Nanobody variants against a winged helix protein

The target is a winged helix DNA-binding domain-containing protein from the Terrabacteria group, possibly a single domain of it. The site is mostly helical, with hydrophobic side chains bordered by charged ones.

Target sequence: MTDAQPAHPALALDETVHQRIRLGILTVLAETAECAFTTLRDQLQLSDGNLSRHLRVLEEAGLVEIRKGYEGRKPCTWLKLTRQGGAALRREIAALEQLLERMRTTDALE

Starting nanobody sequence: ELQLVESGGGLVQAGGSLTVSCAASGFTLSRVIMGWSRQAPGKERELVAMIFRNGDTLYADTVEGRFTISRDNAKNTLYLQMNSLKPEDTAMYYCVAVRLRRLAGFFDLGLYWGQGTQVTVSG

In silico complex, binder last:
Amino acid sequence: MTDAQPAHPALALDETVHQRIRLGILTVLAETAECAFTTLRDQLQLSDGNLSRHLRVLEEAGLVEIRKGYEGRKPCTWLKLTRQGGAALRREIAALEQLLERMRTTDALE
Amino acid sequence: ELQLVESGGGLVQAGGSLTVSCAASGFTLSRVIMGWSRQAPGKERELVAMIFRNGDTLYADTVEGRFTISRDNAKNTLYLQMNSLKPEDTAMYYCVAVRLRRLAGFFDLGLYWGQGTQVTVSG
Repeated sequence: MTDAQPAHPALALDETVHQRIRLGILTVLAETAECAFTTLRDQLQLSDGNLSRHLRVLEEAGLVEIRKGYEGRKPCTWLKLTRQGGAALRREIAALEQLLERMRTTDALE
Repeated sequence: ELQLVESGGGLVQAGGSLTVSCAASGFTLSRVIMGWSRQAPGKERELVAMIFRNGDTLYADTVEGRFTISRDNAKNTLYLQMNSLKPEDTAMYYCVAVRLRRLAGFFDLGLYWGQGTQVTVSG
């Protein structure tokens, strides 16, 4: 469906990124070069299962990279934001900005 | 108190260069995602550059190769170096801070802007 005006900014929100848990994951991963699964889990206060499920969605979309490795001699799962993941987060922030700008303009028109 | 104050805008000839600045107070800008957006009259706001906490940068296609976002963490200041300016770059330029907010069981993003600084490209 098309309309005579530019698409509403809410339609540009990415359902893979704009999810209450996944937004937190992507934002924290944008803060570090690489992050251990347990560090991310604890920082976001998620269960192992919940974090794993969302990471799978993000990995399948190409937005995060999951690497099995070690921290010292202990097995460790490492997480990293991909370039594509950074770009997706930027587009999400741009869409949110436009949505918020429309809300301010609407208030002014009363 | 969180504040973003942009400065350094002005009139510049097409093909010229200009750097705009954003002084942050009330928070440490290196701990959040920062960016620059712009808005010309009659146009939608455009997020043109972003810098992540780890230092990675991303740009809109319209400015990539011409604009460089950077920060000086010691001065808590964000910069946008704009080269090869075109009349189409004429806009009010806003510093944007993006903070992750935790609510009961979920996360959202808070977006904060300054008052803006005008960049006018003639020619």

All structures and binding outcomes here are computed predictions rather than measurements. Numbering is sequential along each chain and follows no antibody scheme.

At the start, the binder's CDR2 lies against target A30 to T32 and L81 to I93. CDR3 reaches from target R20 and G24 across to L96 and L100, while the framework makes polar contacts around target E97. This design is the first running best.

1. True or false: relative to the running best, M50N+L111R would favor binding. Prediction: False; it would strongly disfavor binding. Before the change, binder M50 in CDR2 rests on target R90 and I93, and binder L111 in CDR3 on target L96, E97 and L100. The variant cannot be placed reliably. Polar groups probably suit these largely nonpolar contacts poorly, though neither mutation can be singled out.

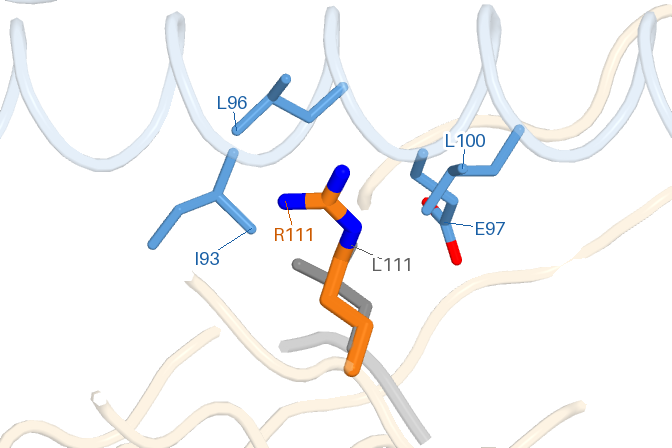
L111R overlaid on the earlier pose near target I93, L96, E97 and L100, with the old side chain gray, the new one orange and target residues blue. Here and below, any dashes link polar atoms that lie close in one sampled model; the text goes by what most predictions agree on, which may be fewer bonds.

2. Is F106D+F107Q a stronger binder, a weaker binder, or no change? Prediction: Weaker binder. In the starting CDR3, F106 leans on target R20, while F107 forms a backbone hydrogen bond with that arginine and covers target I21, G24 and L44. No dependable pose emerges for the variant, but replacing both rings with polar groups plausibly sacrifices hydrophobic packing.

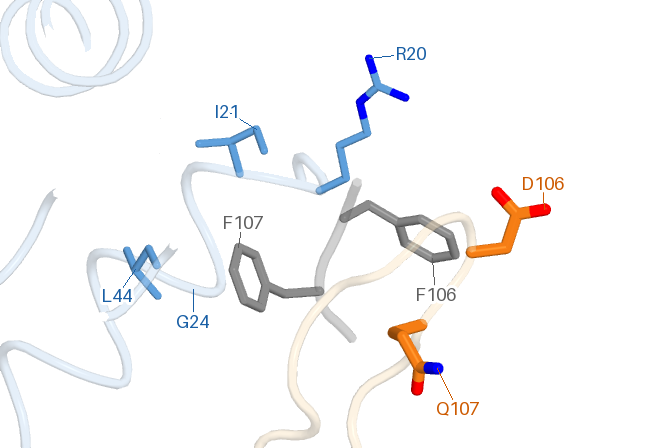
F106D+F107Q overlaid on the earlier pose beside target R20, I21, G24 and L44.

3. What does D56G+L109F do to binding? Prediction: It leaves binding about the same, and neither mutation is kept. Binder position 56 in CDR2 has no consistent target contact either way. In CDR3, L109 touches target L23 and L96, whereas F109 meets target I93, L96 and L100. With contacts elsewhere both gained and lost, one hydrophobic arrangement seems to replace a comparable one.

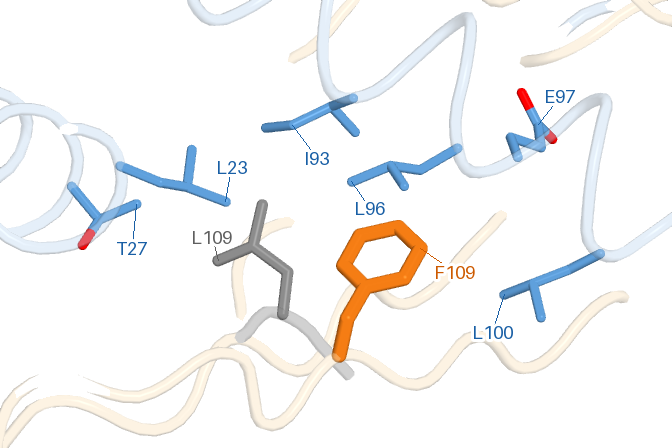
L109F among target L23, I93, L96 and L100.

4. True or false: M50W would improve on the running best's binding. Prediction: False; binding would be far worse. The binder's flexible methionine fits against target R90 and I93, and the tryptophan variant has no trustworthy pose. Hydrophobic character alone appears insufficient here, perhaps because a broad, rigid ring needs more room than is available.

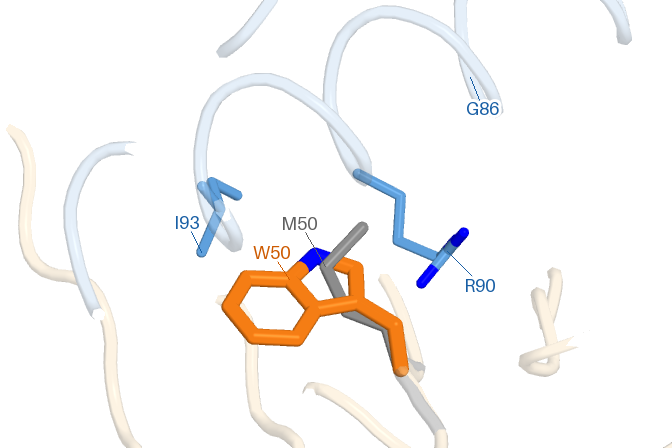
M50W overlaid on the earlier pose near target G86, R90 and I93.

5. Which bin does L58Y belong in: stronger binder, weaker binder, or no change? Prediction: Stronger binder, and the new running best. In CDR2, L58 lies along target R83, G86 and R90; Y58 keeps these neighbors and adds A87. Glycine and alanine leave a shallow stretch of helix that a flat ring may cover well. Binder N54 also gains a hydrogen bond to the backbone of target A30, and binder L109 reaches target I93, although binder L111 leaves target L96.

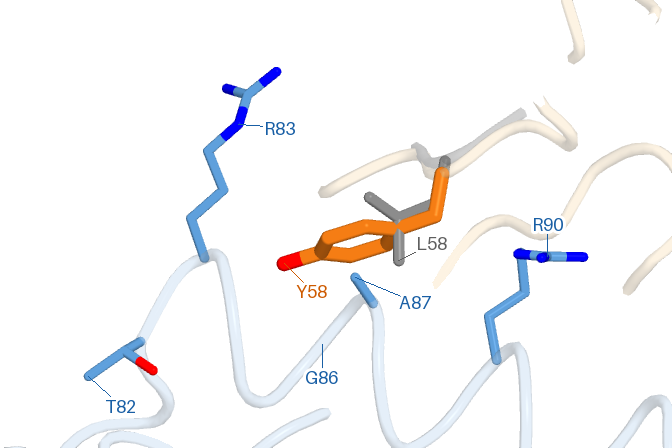
L58Y beside target R83, G86, A87 and R90.

6. How does Y112F affect binding? Prediction: It leaves binding essentially unchanged and is not carried forward. Neither ring at this CDR3 position stays in contact with the target, so the hydroxyl probably contributes little. Contacts shift at binder N54 and L109 without an evident net effect.

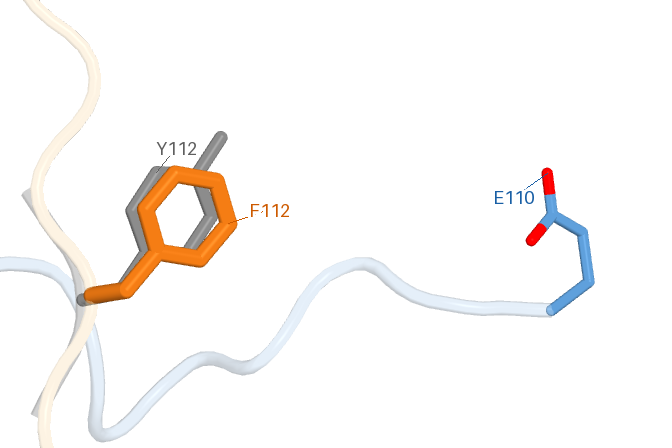
Y112F shown with target E110.

7. True or false: compared with the running best, F52M would favor binding. Prediction: False; it would disfavor binding. Binder F52 in CDR2 nestles among target A30, L81, G86 and L89, but methionine retains only A30. Hydrogen bonds from binder N54 to target A30 and from binder F107 to target R20 also disappear. The ring seems to span a hydrophobic patch that a slender chain cannot fill.

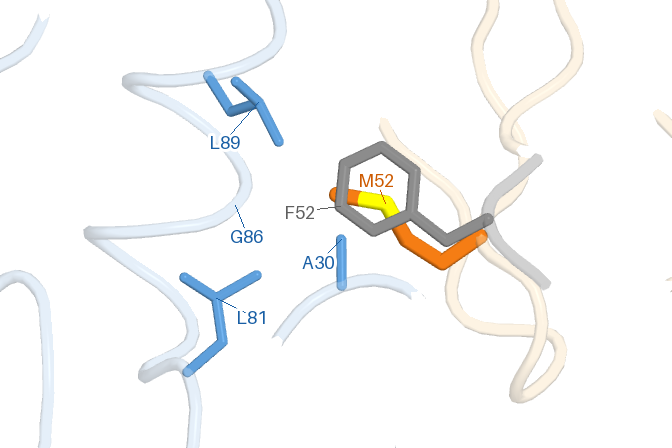
F52M among target A30, L81, G86 and L89.

8. Does L111V give a stronger binder, a weaker binder, or no change? Prediction: A much weaker binder. Binder L111 now contacts target E97 and L100, and the valine variant's placement is uncertain. Valine is also hydrophobic, but it is shorter and branches nearer the backbone, so reach or shape probably matters.

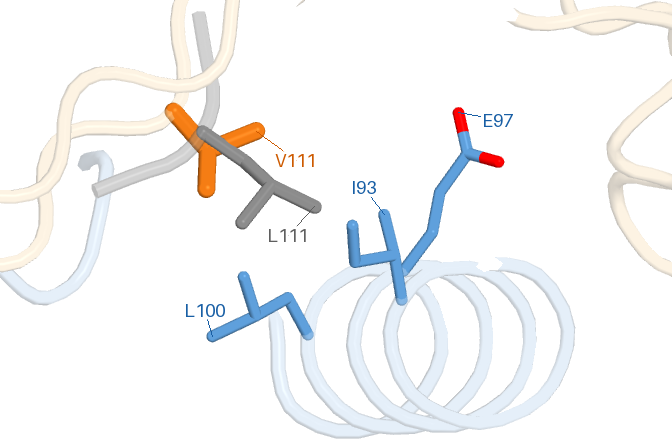
L111V overlaid on the earlier pose near target I93, E97 and L100.

9. What effect does I33R+R101D have on binding? Prediction: It severely impairs binding. Binder I33 in CDR1 only grazes target T27, A30 and L89, and binder R101 in CDR3 has no lasting target contact. These contacts do not explain so large a loss, and the variant lacks a reliable pose. Arginine might crowd a mostly nonpolar space, or either mutation might disturb the binder's loops.

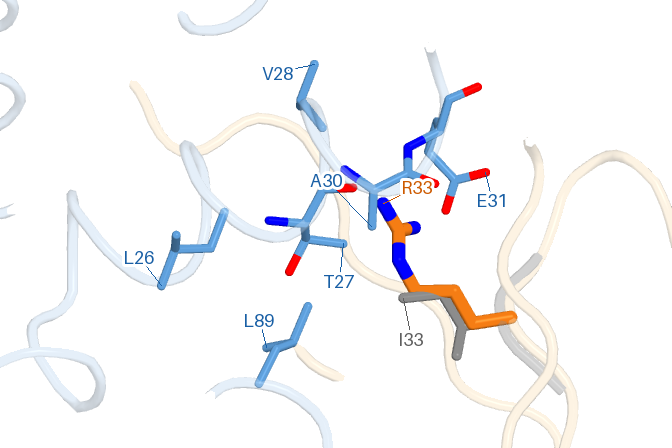
I33R overlaid on the earlier pose near target T27, A30 and L89.

10. True or false: relative to the running best, F106G would favor binding. Prediction: True, and it joins L58Y in the running best. Binder F106 rests against target R20, whereas glycine merely brushes target R20 and I21. No new packing accounts for the gain. Glycine allows backbone angles that other residues resist, which may let CDR3 settle with less strain.

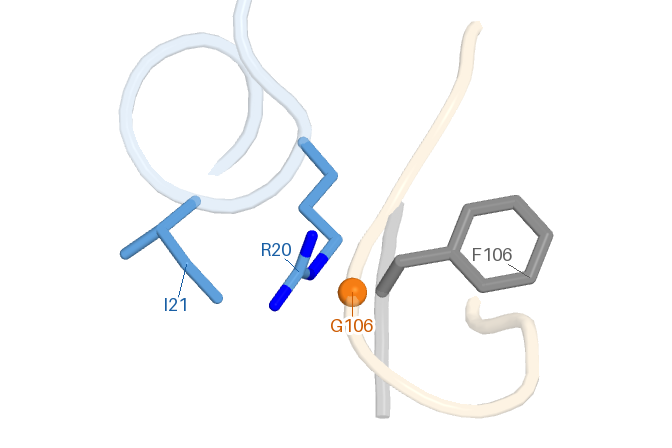
F106G beside target R20 and I21.

11. Where does R102W+F107I fall: stronger binder, weaker binder, or no change? Prediction: A far weaker binder. Binder R102 in CDR3 hydrogen-bonds to the backbone of target Q43 and L44; tryptophan trades those bonds for packing against target G24 and L44. Binder I107 touches target L23 but gives up the phenylalanine's contacts with target R20, I21, G24 and L44. Binder G105 also loses its backbone bond to target R20. Either mutation could be unseating the loop.

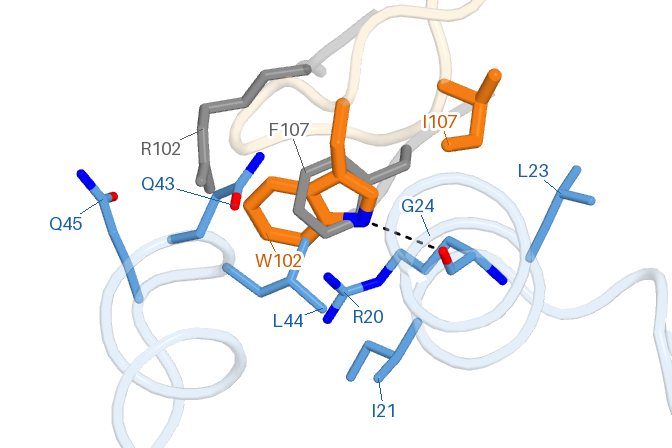
R102W+F107I with target R20, L23, G24, Q43 and L44.

12. What does F107L do to binding? Prediction: It greatly impairs binding. Leucine still meets target G24 and L44, but the I21 contact and the backbone bond to target R20 are gone. Binder L100 also loses target G24 and T27, and binder R102 its bond to target L44. Despite a new salt bridge between binder R45 and target E97, the result suggests that the phenylalanine is needed to position much of CDR3.

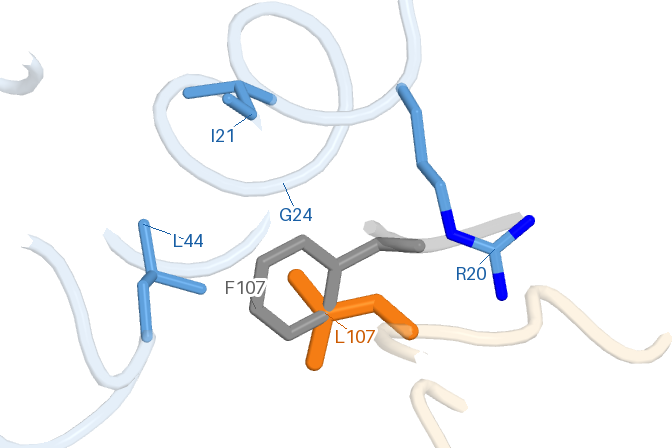
F107L near target R20, I21, G24 and L44.

13. True or false: V98T+L109K would bind better than the running best. Prediction: False; it would bind far less well. In CDR3, V98 touches target I93, and L109 touches target L23 and I93. The variant's pose is unresolved. Burying a hydroxyl or a charge against these nonpolar side chains is probably costly, though each mutation's share is unknown.

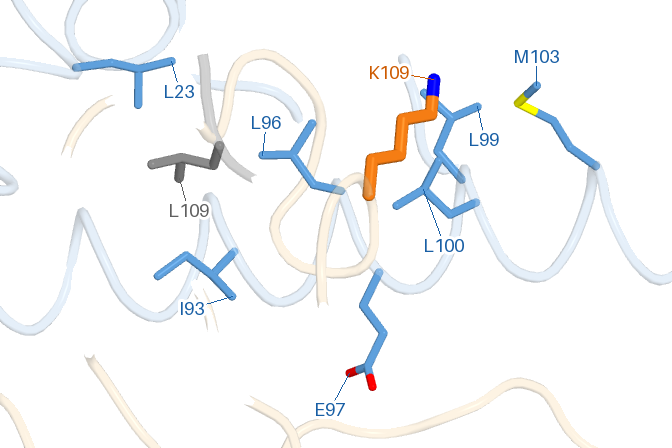
L109K overlaid on the earlier pose among target L23, I93, L96 and L100.

14. Is M50Q a stronger binder, a weaker binder, or no change? Prediction: A much weaker binder. Glutamine is close to methionine in length, yet the variant finds no convincing pose. Binder M50 sits against target R90 and I93, where an amide may shed water without finding hydrogen-bond partners. Together with round 4, this suggests that both size and nonpolar character matter.

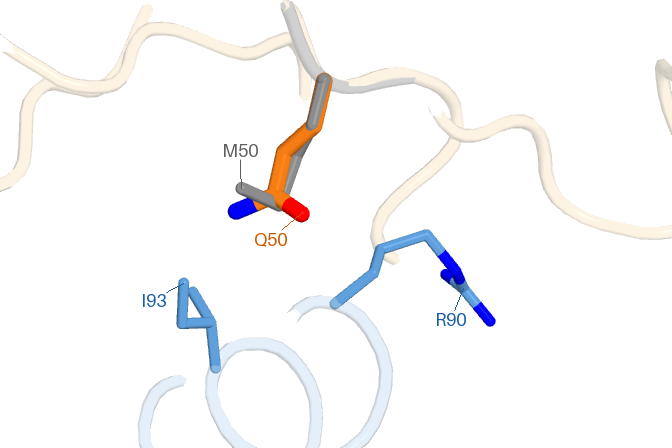
M50Q overlaid on the earlier pose beside target R90 and I93.

15. How does F52W+V98F affect binding? Prediction: It sharply impairs binding. Binder W52 keeps target A30 and L89 and meets E31, but loses L81 and G86. Binder F98 touches target I93, as valine does. Framework L47 loses its backbone bond to target R90 and its contact with I93, so extra bulk at either position may wedge the surfaces apart.

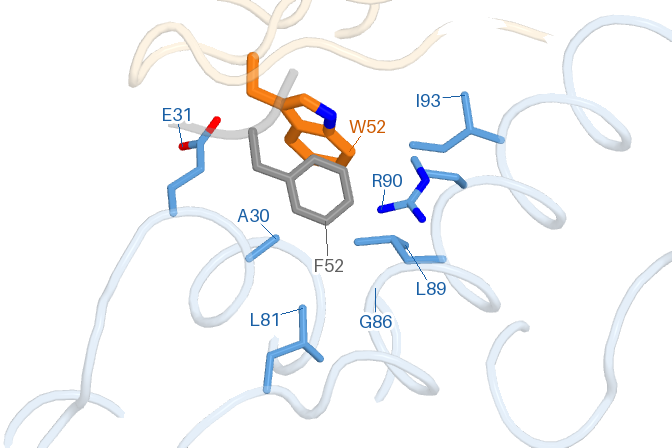
F52W among target A30, E31, L81, G86 and L89.

16. True or false: relative to the running best, R53T+G105Y would favor binding. Prediction: True, and both mutations are kept. Binder R53 in CDR2 touches target E31 and shares a backbone hydrogen bond with target A30. Threonine stays against E31 and bonds to the backbone of both residues, which may suit its short, hydroxyl-bearing side chain. In CDR3, Y105 retains glycine's backbone bond to target R20, while framework R45 loses packing against target E101. Neither mutation is tested alone, so the gain belongs to the pair.

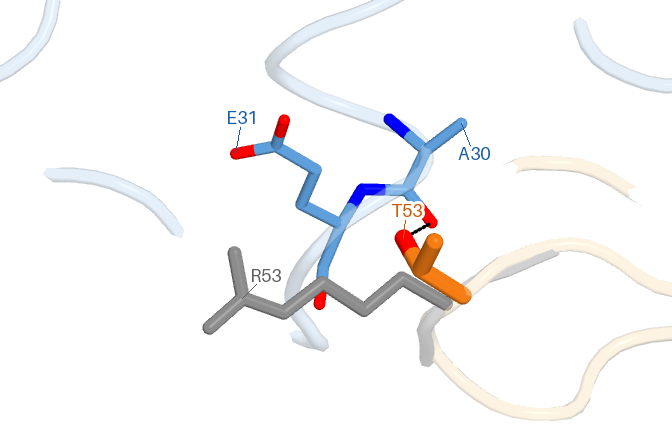
R53T beside target A30 and E31.

The best design overall carries R53T+L58Y+G105Y+F106G. It is predicted to bind far better than the start, with a confidently modelled interface.

Final nanobody sequence: ELQLVESGGGLVQAGGSLTVSCAASGFTLSRVIMGWSRQAPGKERELVAMIFTNGDTYYADTVEGRFTISRDNAKNTLYLQMNSLKPEDTAMYYCVAVRLRRLAYGFDLGLYWGQGTQVTVSG

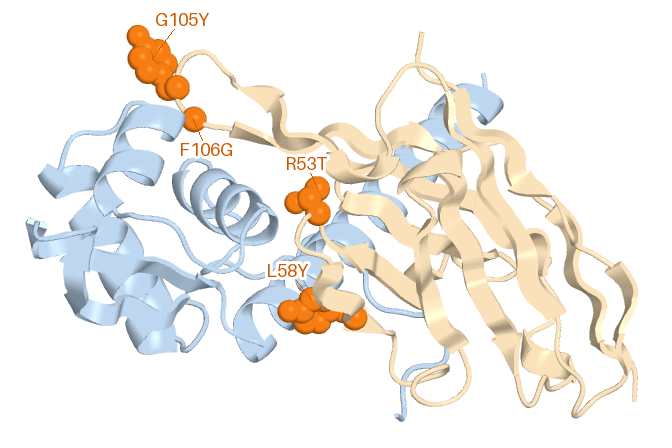
The final complex, with the target pale blue, the binder pale orange and side chains that differ from the start as orange spheres.

The predictions favor a closely fitted hydrophobic center: binder M50, V98 and L109 around target I93, binder F52 among target A30, L81 and L89, and binder L111 against target E97 and L100. They prefer phenylalanine at binder 107, over target G24 and L44, and tyrosine at binder 58, over target G86 and A87. Glycine is favored at binder 106, as is the pairing of T53 with Y105.

Polar contacts surround this center in the model. Binder T53, N54 and R102 hydrogen-bond to the target's backbone. Framework S37 and W113 bond to target E97, and framework E44 and R45 form salt bridges with target R102 and E101 respectively, although no round tests these framework positions.

The predictions disfavor polar or charged side chains in the hydrophobic center, tryptophan at binder 50, and enlarging binder 52 and 98 together. Although binder 109 appears to tolerate phenylalanine, they also disfavor mild-looking trims such as F52M, F107L and L111V, suggesting that this target needs matching shape as well as hydrophobic character.